# Stepwise changes to a minibinder for a Thermosipho transport protein

The target was the energy-coupling factor transport system ATP-binding protein from Thermosipho.

Target sequence: MIELIIENLSVNIGNKKIIDSISTTFKTKELVLLLGRNGSGKSTFLKALAGLTKYSGKIFTSTNEKHYLVTGYIFQNPETQIIGSTVWEDVIFGLENIGLARDEIKKRAEKALKIVGLYKFKDLDPYVLSGGQKQKLAIASILSMEPYFLLLDEPTAMLDKHDRKIIKILIKELKKLNIGVILATHHSNFFFDIADRIIFLSNGKIVFDGKTNNYTELIGKLFSKEGDVFGFNLSH

Starting binder sequence: MEEDFIKFNKMLHKIDKKINNGDLDGAFKDLIEAIKYYIEMLKKYLKEQGGELPPGAAFDFNLPAMKLAKLYRKIVEKYIESLQ

In silico complex, binder last:
């Protein structure tokens, strides 16, 4: 089991503090649902964990590896990350960048594409893929680099109802790969049943962090007067 | 920033299509514009980050640079083939 440890993490964008002294720990084999309103800092937090933005405080793993080498960030719009002329090329670009041998590149690319169910489309132009298939491709490209943690930033926000279900199934299966998953979303009800833990951000701070088996009861007691603040529909 | 990458990636896709269709002069012209766009994206990102490239972002900017180099090589190879 590998841990990603965060100590007093703060992030400023311009002169505005977006993340305000967050301390927490993530672990492999755990799916964490990262919730909060727009502007609460979800994307900024994930980008700091991936080393995609300047931060203060500490982010480190239980290994000697730099956190930005072992995390993988998945953008909301997969076209942000799709650069290859074929599905195959898109996956191997990252692998070539880290200098793996050709045989290892082939093995990893095949494995990643098979995990997401796109291997039969390996020679297709990525731009003819559906939105859900494009998201699968972005996930495969990052998975092929064998990260300890996947950081999913609104992975279903741009998808239709059918593709959202497909991506949810894939995300559920990622837990079986000994990977930690941190999923930022506004669709809390949709993902609640596959999550092990919920973190709620408000104004750049963690205001709730707990296992999902207690979350519905706690939310019903603490936030019932405000209604469905988290996009979570409380049963009455 | 993410919209900039989406636009840039579409520019690269169009270059690939022009190469495959034999429009090598058009592909090269588009490649020059893509290089200019890439440099502006890098400048904009550095300004947003206070003049330093965050360590994880080096990977995200390396892949576009690798693709630009591959497109250039592909154009040159196709041009040489057309002379034979």
């Amino acid at each position: 089991m590998i841990e990603l440890i965060i100590e007093n993490l703060s992030v400023n964008i311009g002169n505005k503090k977006i993340i305000d002294s967050i301390s927490t720990t993530f672990k492999t084999k755990e799916l964490v649902l990262l919730l909060g309103r727009n502007g609460s800092g979800k994307s900024t937090f994930l980008k700091a964990l991936a080393g995609l933005t300047k931060y203060s405080g500490k982010i480190f793993t239980s290994t000697n590896e730099k956190h930005y080498l072992v995390t993988g960030y998945i953008f909301q719009n997969p076209e942000t990350q799709i650069i290859g002329s074929t599905v195959w090329e898109d996956v191997i670009f990252g692998l070539e960048n880290i200098g793996l041998a050709r045989d290892e590149i082939k093995k990893r690319a095949e494995k990643a594409l098979k995990i997401v169910g796109l291997y039969k489309f390996k020679d297709l132009d990525p731009y003819v893929l559906s939105g859900g298939q494009k998201q699968k491709l972005a996930i495969a490209s990052i998975l092929s680099m064998e990260p300890y943690f996947l950081l999913l930033d609104e992975p279903t926000a741009m998808l239709d109802k059918h593709d959202r279900k497909i991506i949810k199934i894939l995300i559920k299966e990622l837990k079986k790969l000994n990977i930690g998953v941190i999923l930022a979303t506004h669709h809390s009800n949709f993902f609640f049943d596959i999550a092990d833990r919920i973190i709620f951000l408000s104004n750049g701070k963690i205001v709730f962090d707990g296992k999902t088996n207690n979350y519905t009861e706690l939310i019903g007691k603490l936030f019932s007067k405000e209604g469905d603040v988290f996009g979570f529909n409380l049963s009455h | 920033m993410e919209e900039d990458f989406i636009k840039f990636n579409k520019m690269l896709h169009k270059i690939d299509k022009k190469i495959n269709n034999g429009d090598l002069d058009g592909a090269f012209k588009d490649l020059i514009e893509a290089i200019k766009y890439y440099i502006e994206m890098l400048k904009k990102y550095l300004k947003e980050q206070g003049g330093e490239l965050p360590p994880g972002a080096a990977f995200d900017f390396n892949l576009p640079a690798m693709k630009l180099a591959k497109l250039y090589r592909k154009i040159v190879e196709k041009y040489i083939e057309s002379l034979q």

All structures and outcomes described here were predicted by computation, and none was measured in an experiment.

## Step 1: N62L

N62L, in the binder's third helix, ranked worse than the starting design. The asparagine had only grazed target N97, whereas leucine rested against it. Elsewhere, binder N9 gained contact with target I82, and binder M66 lost contact with target E96. A nonpolar side chain may have been a poor partner for the target's amide, so the asparagine stayed.

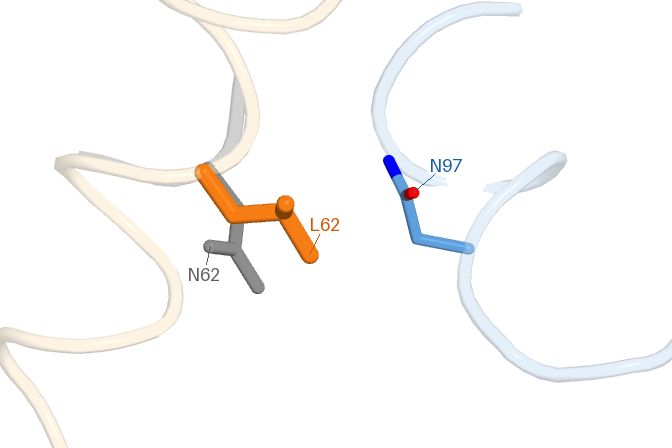
N62L beside target N97, with the old side chain in gray, the new one in orange and the target in blue. Here and below, any dashes link polar atoms that lie close in one sampled model; a bond that most other predictions lack is treated as absent in the text.

## Step 2: K67I

With K67I, also in helix 3, the design ranked far worse. Lysine had laid its hydrocarbon stem against target I83 and F93 and formed a salt bridge with target E89. The variant could not be placed reliably, so its contacts were unknown, but short, uncharged isoleucine probably could not fill both roles.

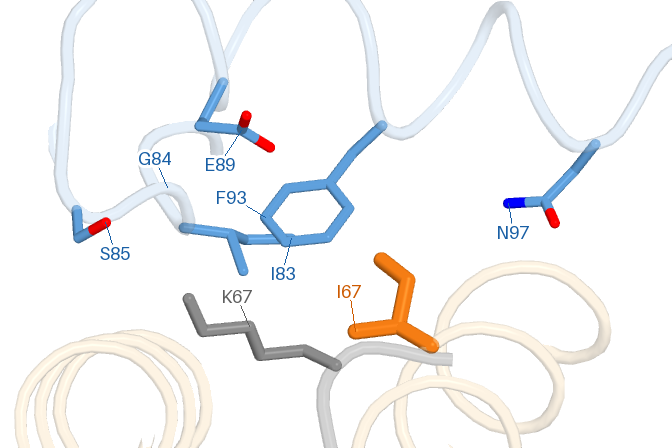
K67I with target I83, G84, S85, E89, F93 and N97.

## Step 3: P54M

P54M, in the loop before helix 3, ranked better and became the best design so far. Proline had touched target L52 and T53, and methionine extended that contact to K54 and Y55. Binder E52 also gained a salt bridge with target K54, and binder N62 settled against target N97 with a hydrogen bond. The longer, more flexible residue probably covered the target loop more fully while letting its neighbors adjust.

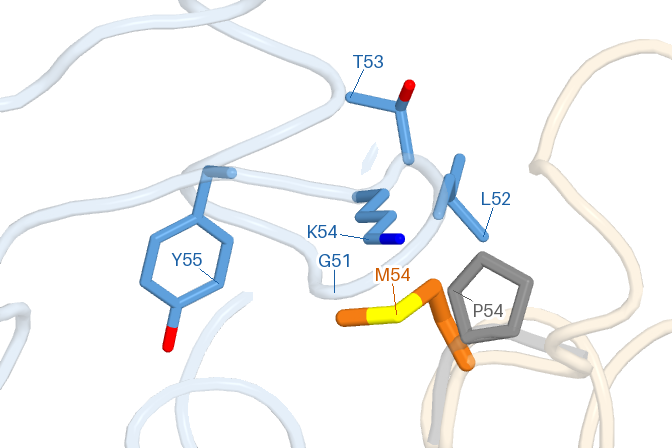
P54M alongside target residues G51 to Y55.

## Step 4: I80L

I80L left the ranking essentially unchanged and was not kept. Neither side chain made lasting contact with the target from this site late in helix 3, which likely explained why swapping similar hydrophobic residues mattered little.

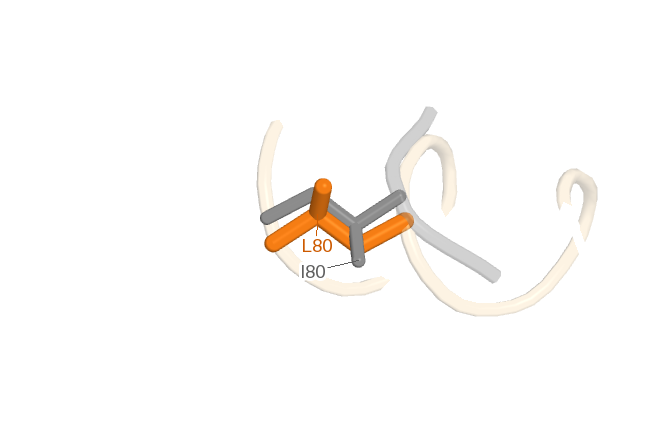
I80L, with no target residue near enough to draw.

## Step 5: N9R

The helix 1 change N9R ranked worse than the best design so far. Asparagine had hydrogen-bonded to the backbone of target E79, T80 and I82. Arginine lay against I82 and kept only that bond, while binder K10 lost its contacts with target E79 and Y127. New hydrogen bonds from binder D16 and K67 to target S85 did not compensate, suggesting that the compact amide's fit to the backbone mattered more.

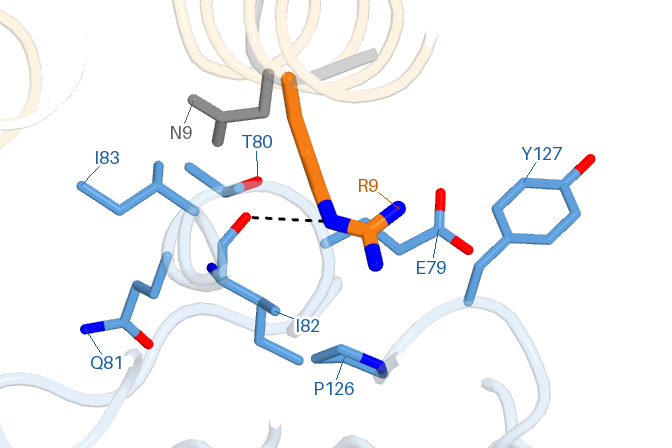
N9R with target E79 to I83, P126 and Y127.

## Step 6: F59I

F59I, in helix 3, ranked about level with the best design so far and was not adopted. Phenylalanine had nestled against target G94, N97, I98 and M145. Isoleucine met target Y68 instead, while its backbone retained a hydrogen bond to target N97. One set of packing contacts apparently substituted for another.

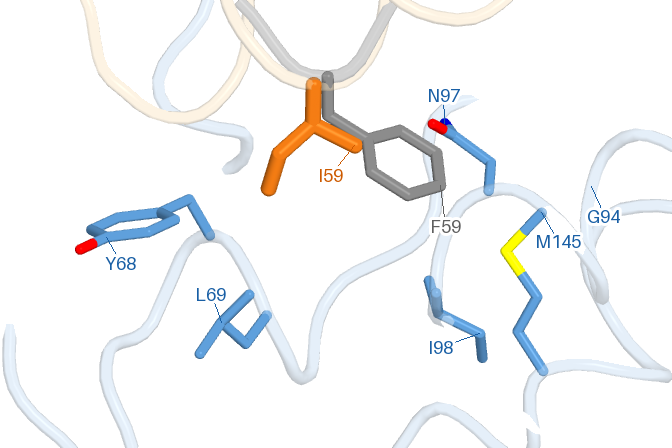
F59I among target Y68, L69, G94, N97, I98 and M145.

## Step 7: G56E

The design ranked far worse with G56E. Near the start of helix 3, glycine had approached target G51 closely enough for their backbones to hydrogen-bond. No dependable placement emerged for the variant. Glycine has no side chain, and this tight spot plausibly had no room for a charged glutamate.

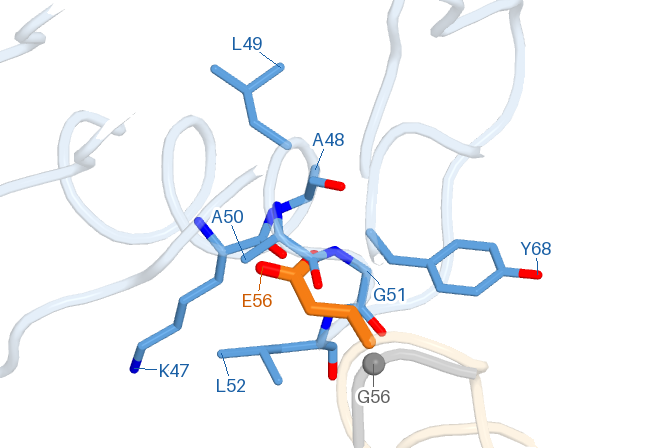
G56E laid onto the earlier design's pose, with target K47 to L52 and Y68.

## Step 8: Q49F

Q49F, in helix 2, ranked worse. Glutamine had hydrogen-bonded to target T53 and the backbone of target K54. Phenylalanine still touched T53, but its ring could make neither bond. Binder Y45 and A57 also lost their hydrogen bonds to the backbone of target L52 and G51, respectively, so glutamine seemed to support a wider polar network.

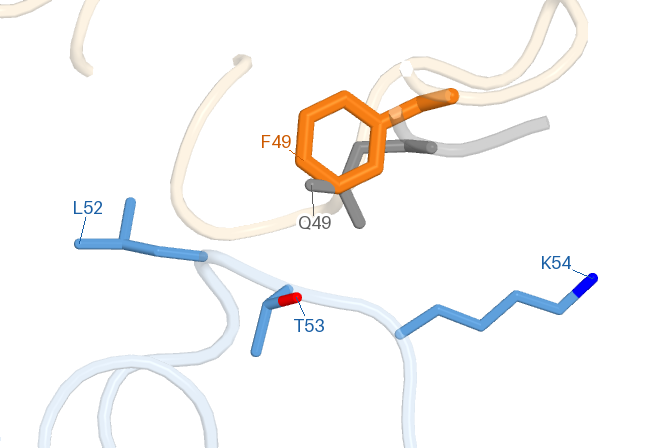
Q49F next to target L52, T53 and K54.

## Step 9: D60F

D60F ranked better and was carried forward, making P54M/D60F the best design so far. From helix 3, aspartate had merely brushed target L52, whereas phenylalanine lay against target F75. The gain probably came from replacing a little-used charge with a ring suited to a hydrophobic, aromatic neighbor.

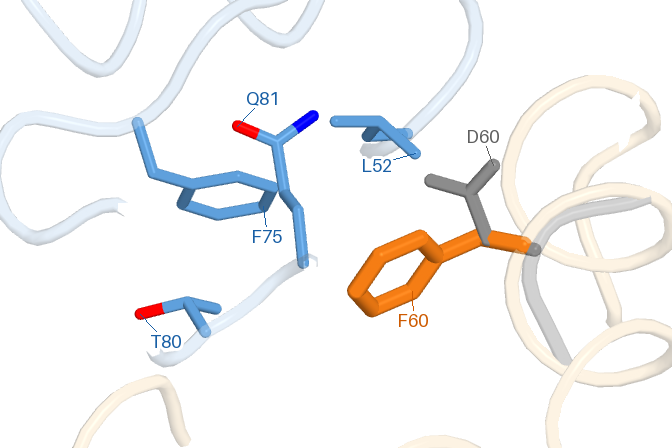
D60F with target L52, F75, T80 and Q81.

## Step 10: L63H

Compared with P54M/D60F, the design adding L63H ranked worse. Both residues reached target F93 and N97 from helix 3, but with histidine, binder F59 lost contact with target G94 and binder K70 lost its salt bridge to target E89. The flat, more polar ring may have fitted this patch less well than leucine.

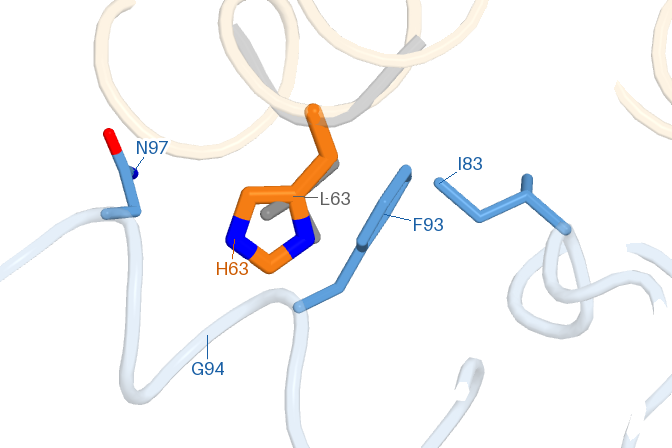
L63H near target I83, F93, G94 and N97.

## Step 11: K70N

K70N, farther along helix 3, made no real difference to the ranking and was set aside. Lysine's salt bridge to target E89 gave way to contact between asparagine and target F93. Binder K74 paired with target E89 instead, which may have offset the loss.

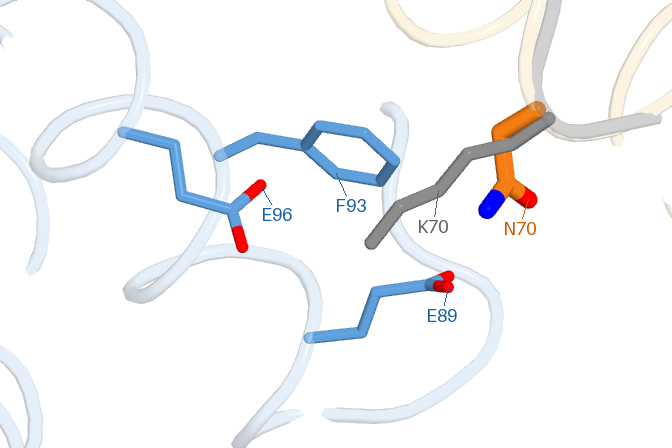
K70N with target E89, F93 and E96.

## Step 12: L71F

The ranking held about steady with L71F, so leucine stayed. It had made no persistent target contact from helix 3, and phenylalanine only skimmed target S85. Binder D16 and K67 gained hydrogen bonds to that serine, while binder K10, H13 and K17 lost contacts around target D125 and Y127. These shifts may have canceled out.

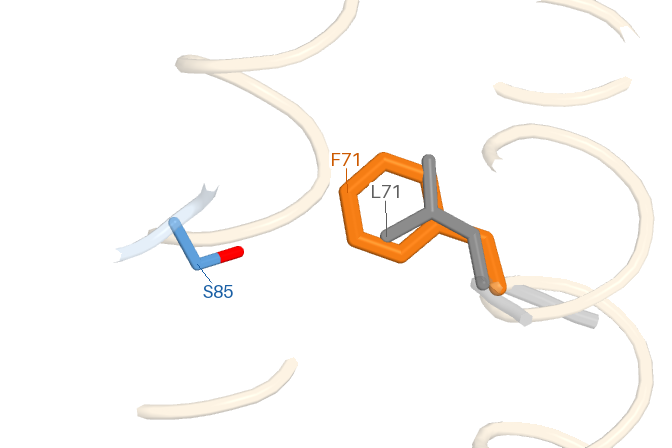
L71F beside target S85.

## Step 13: P55M

P55M ranked about the same as the best design so far and was not retained. At the start of helix 3, methionine leaned on target Y68 as proline had. Binder F59 and N62 lost packing against target G94 and N97, respectively, at no evident cost.

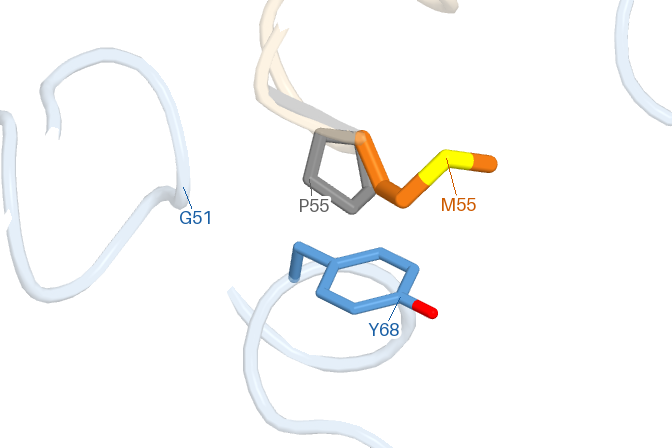
P55M with target G51 and Y68.

## Step 14: P55Q

P55Q ranked neither better nor worse, and proline remained. Glutamine also preserved the contact with target Y68, suggesting that polar and nonpolar side chains could both serve here.

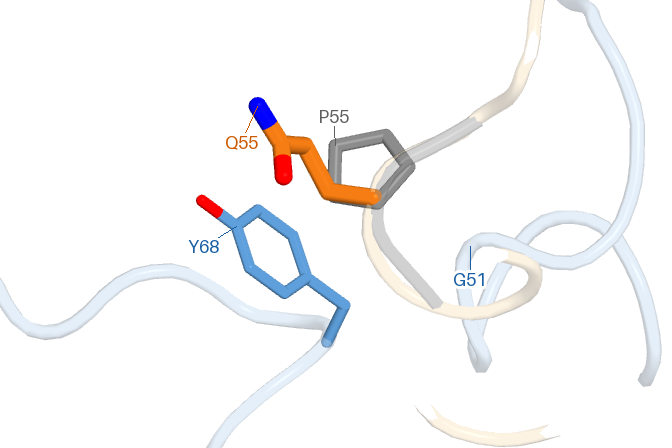
P55Q with target G51 and Y68.

## Step 15: I80L

Tried again, now on P54M/D60F, I80L ranked about the same and was left out. As before, neither isoleucine nor leucine engaged the target consistently.

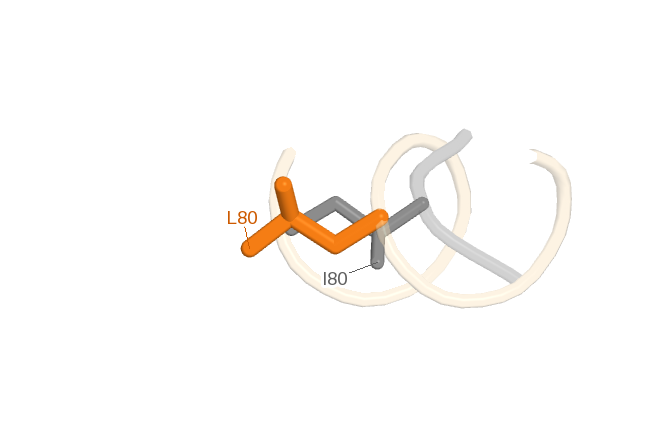
I80L, with no target residue within drawing distance.

## Step 16: N62Y

N62Y ranked worse than the best design so far. Tyrosine still touched target N97 but lacked asparagine's hydrogen bond to it, and the backbone of binder F59 lost its bond there too. As with N62L, binder M66 lost contact with target E96. Both results suggested that a bulkier, more hydrophobic residue disturbed this part of helix 3.

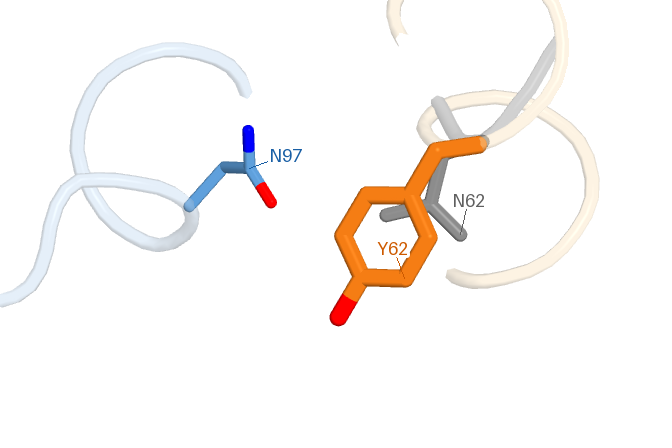
N62Y beside target N97.

## What the predictions favored

The best design overall was P54M/D60F, which ranked far better than the start and had a confidently predicted interface.

Final binder sequence: MEEDFIKFNKMLHKIDKKINNGDLDGAFKDLIEAIKYYIEMLKKYLKEQGGELMPGAAFFFNLPAMKLAKLYRKIVEKYIESLQ

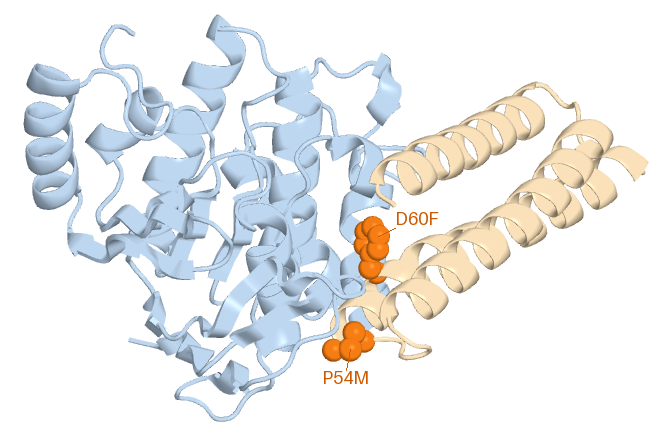
The final complex, with the target in pale blue, the binder in pale orange and the side chains changed by P54M/D60F as orange spheres.

The predictions favored larger hydrophobic side chains where they reached additional target surface: methionine at binder position 54, along target L52 to Y55, and phenylalanine at 60, against target F75. They also favored keeping the binder's polar fits, with N9 at the backbone of target E79, T80 and I82, Q49 at target T53 and K54, and N62 at target N97. Helix 3 fared best with glycine at 56 for a close backbone approach, leucine at 63 against target F93, and lysine at 67 reaching both target F93 and E89.

Binder positions 55, 59, 70, 71 and 80 tolerated the changes tried without improving. By these predictions, the changes most worth avoiding were a large, charged residue at 56 and a short, nonpolar one at 67, followed by histidine at 63 and bulkier replacements for the amides at 9, 49 and 62.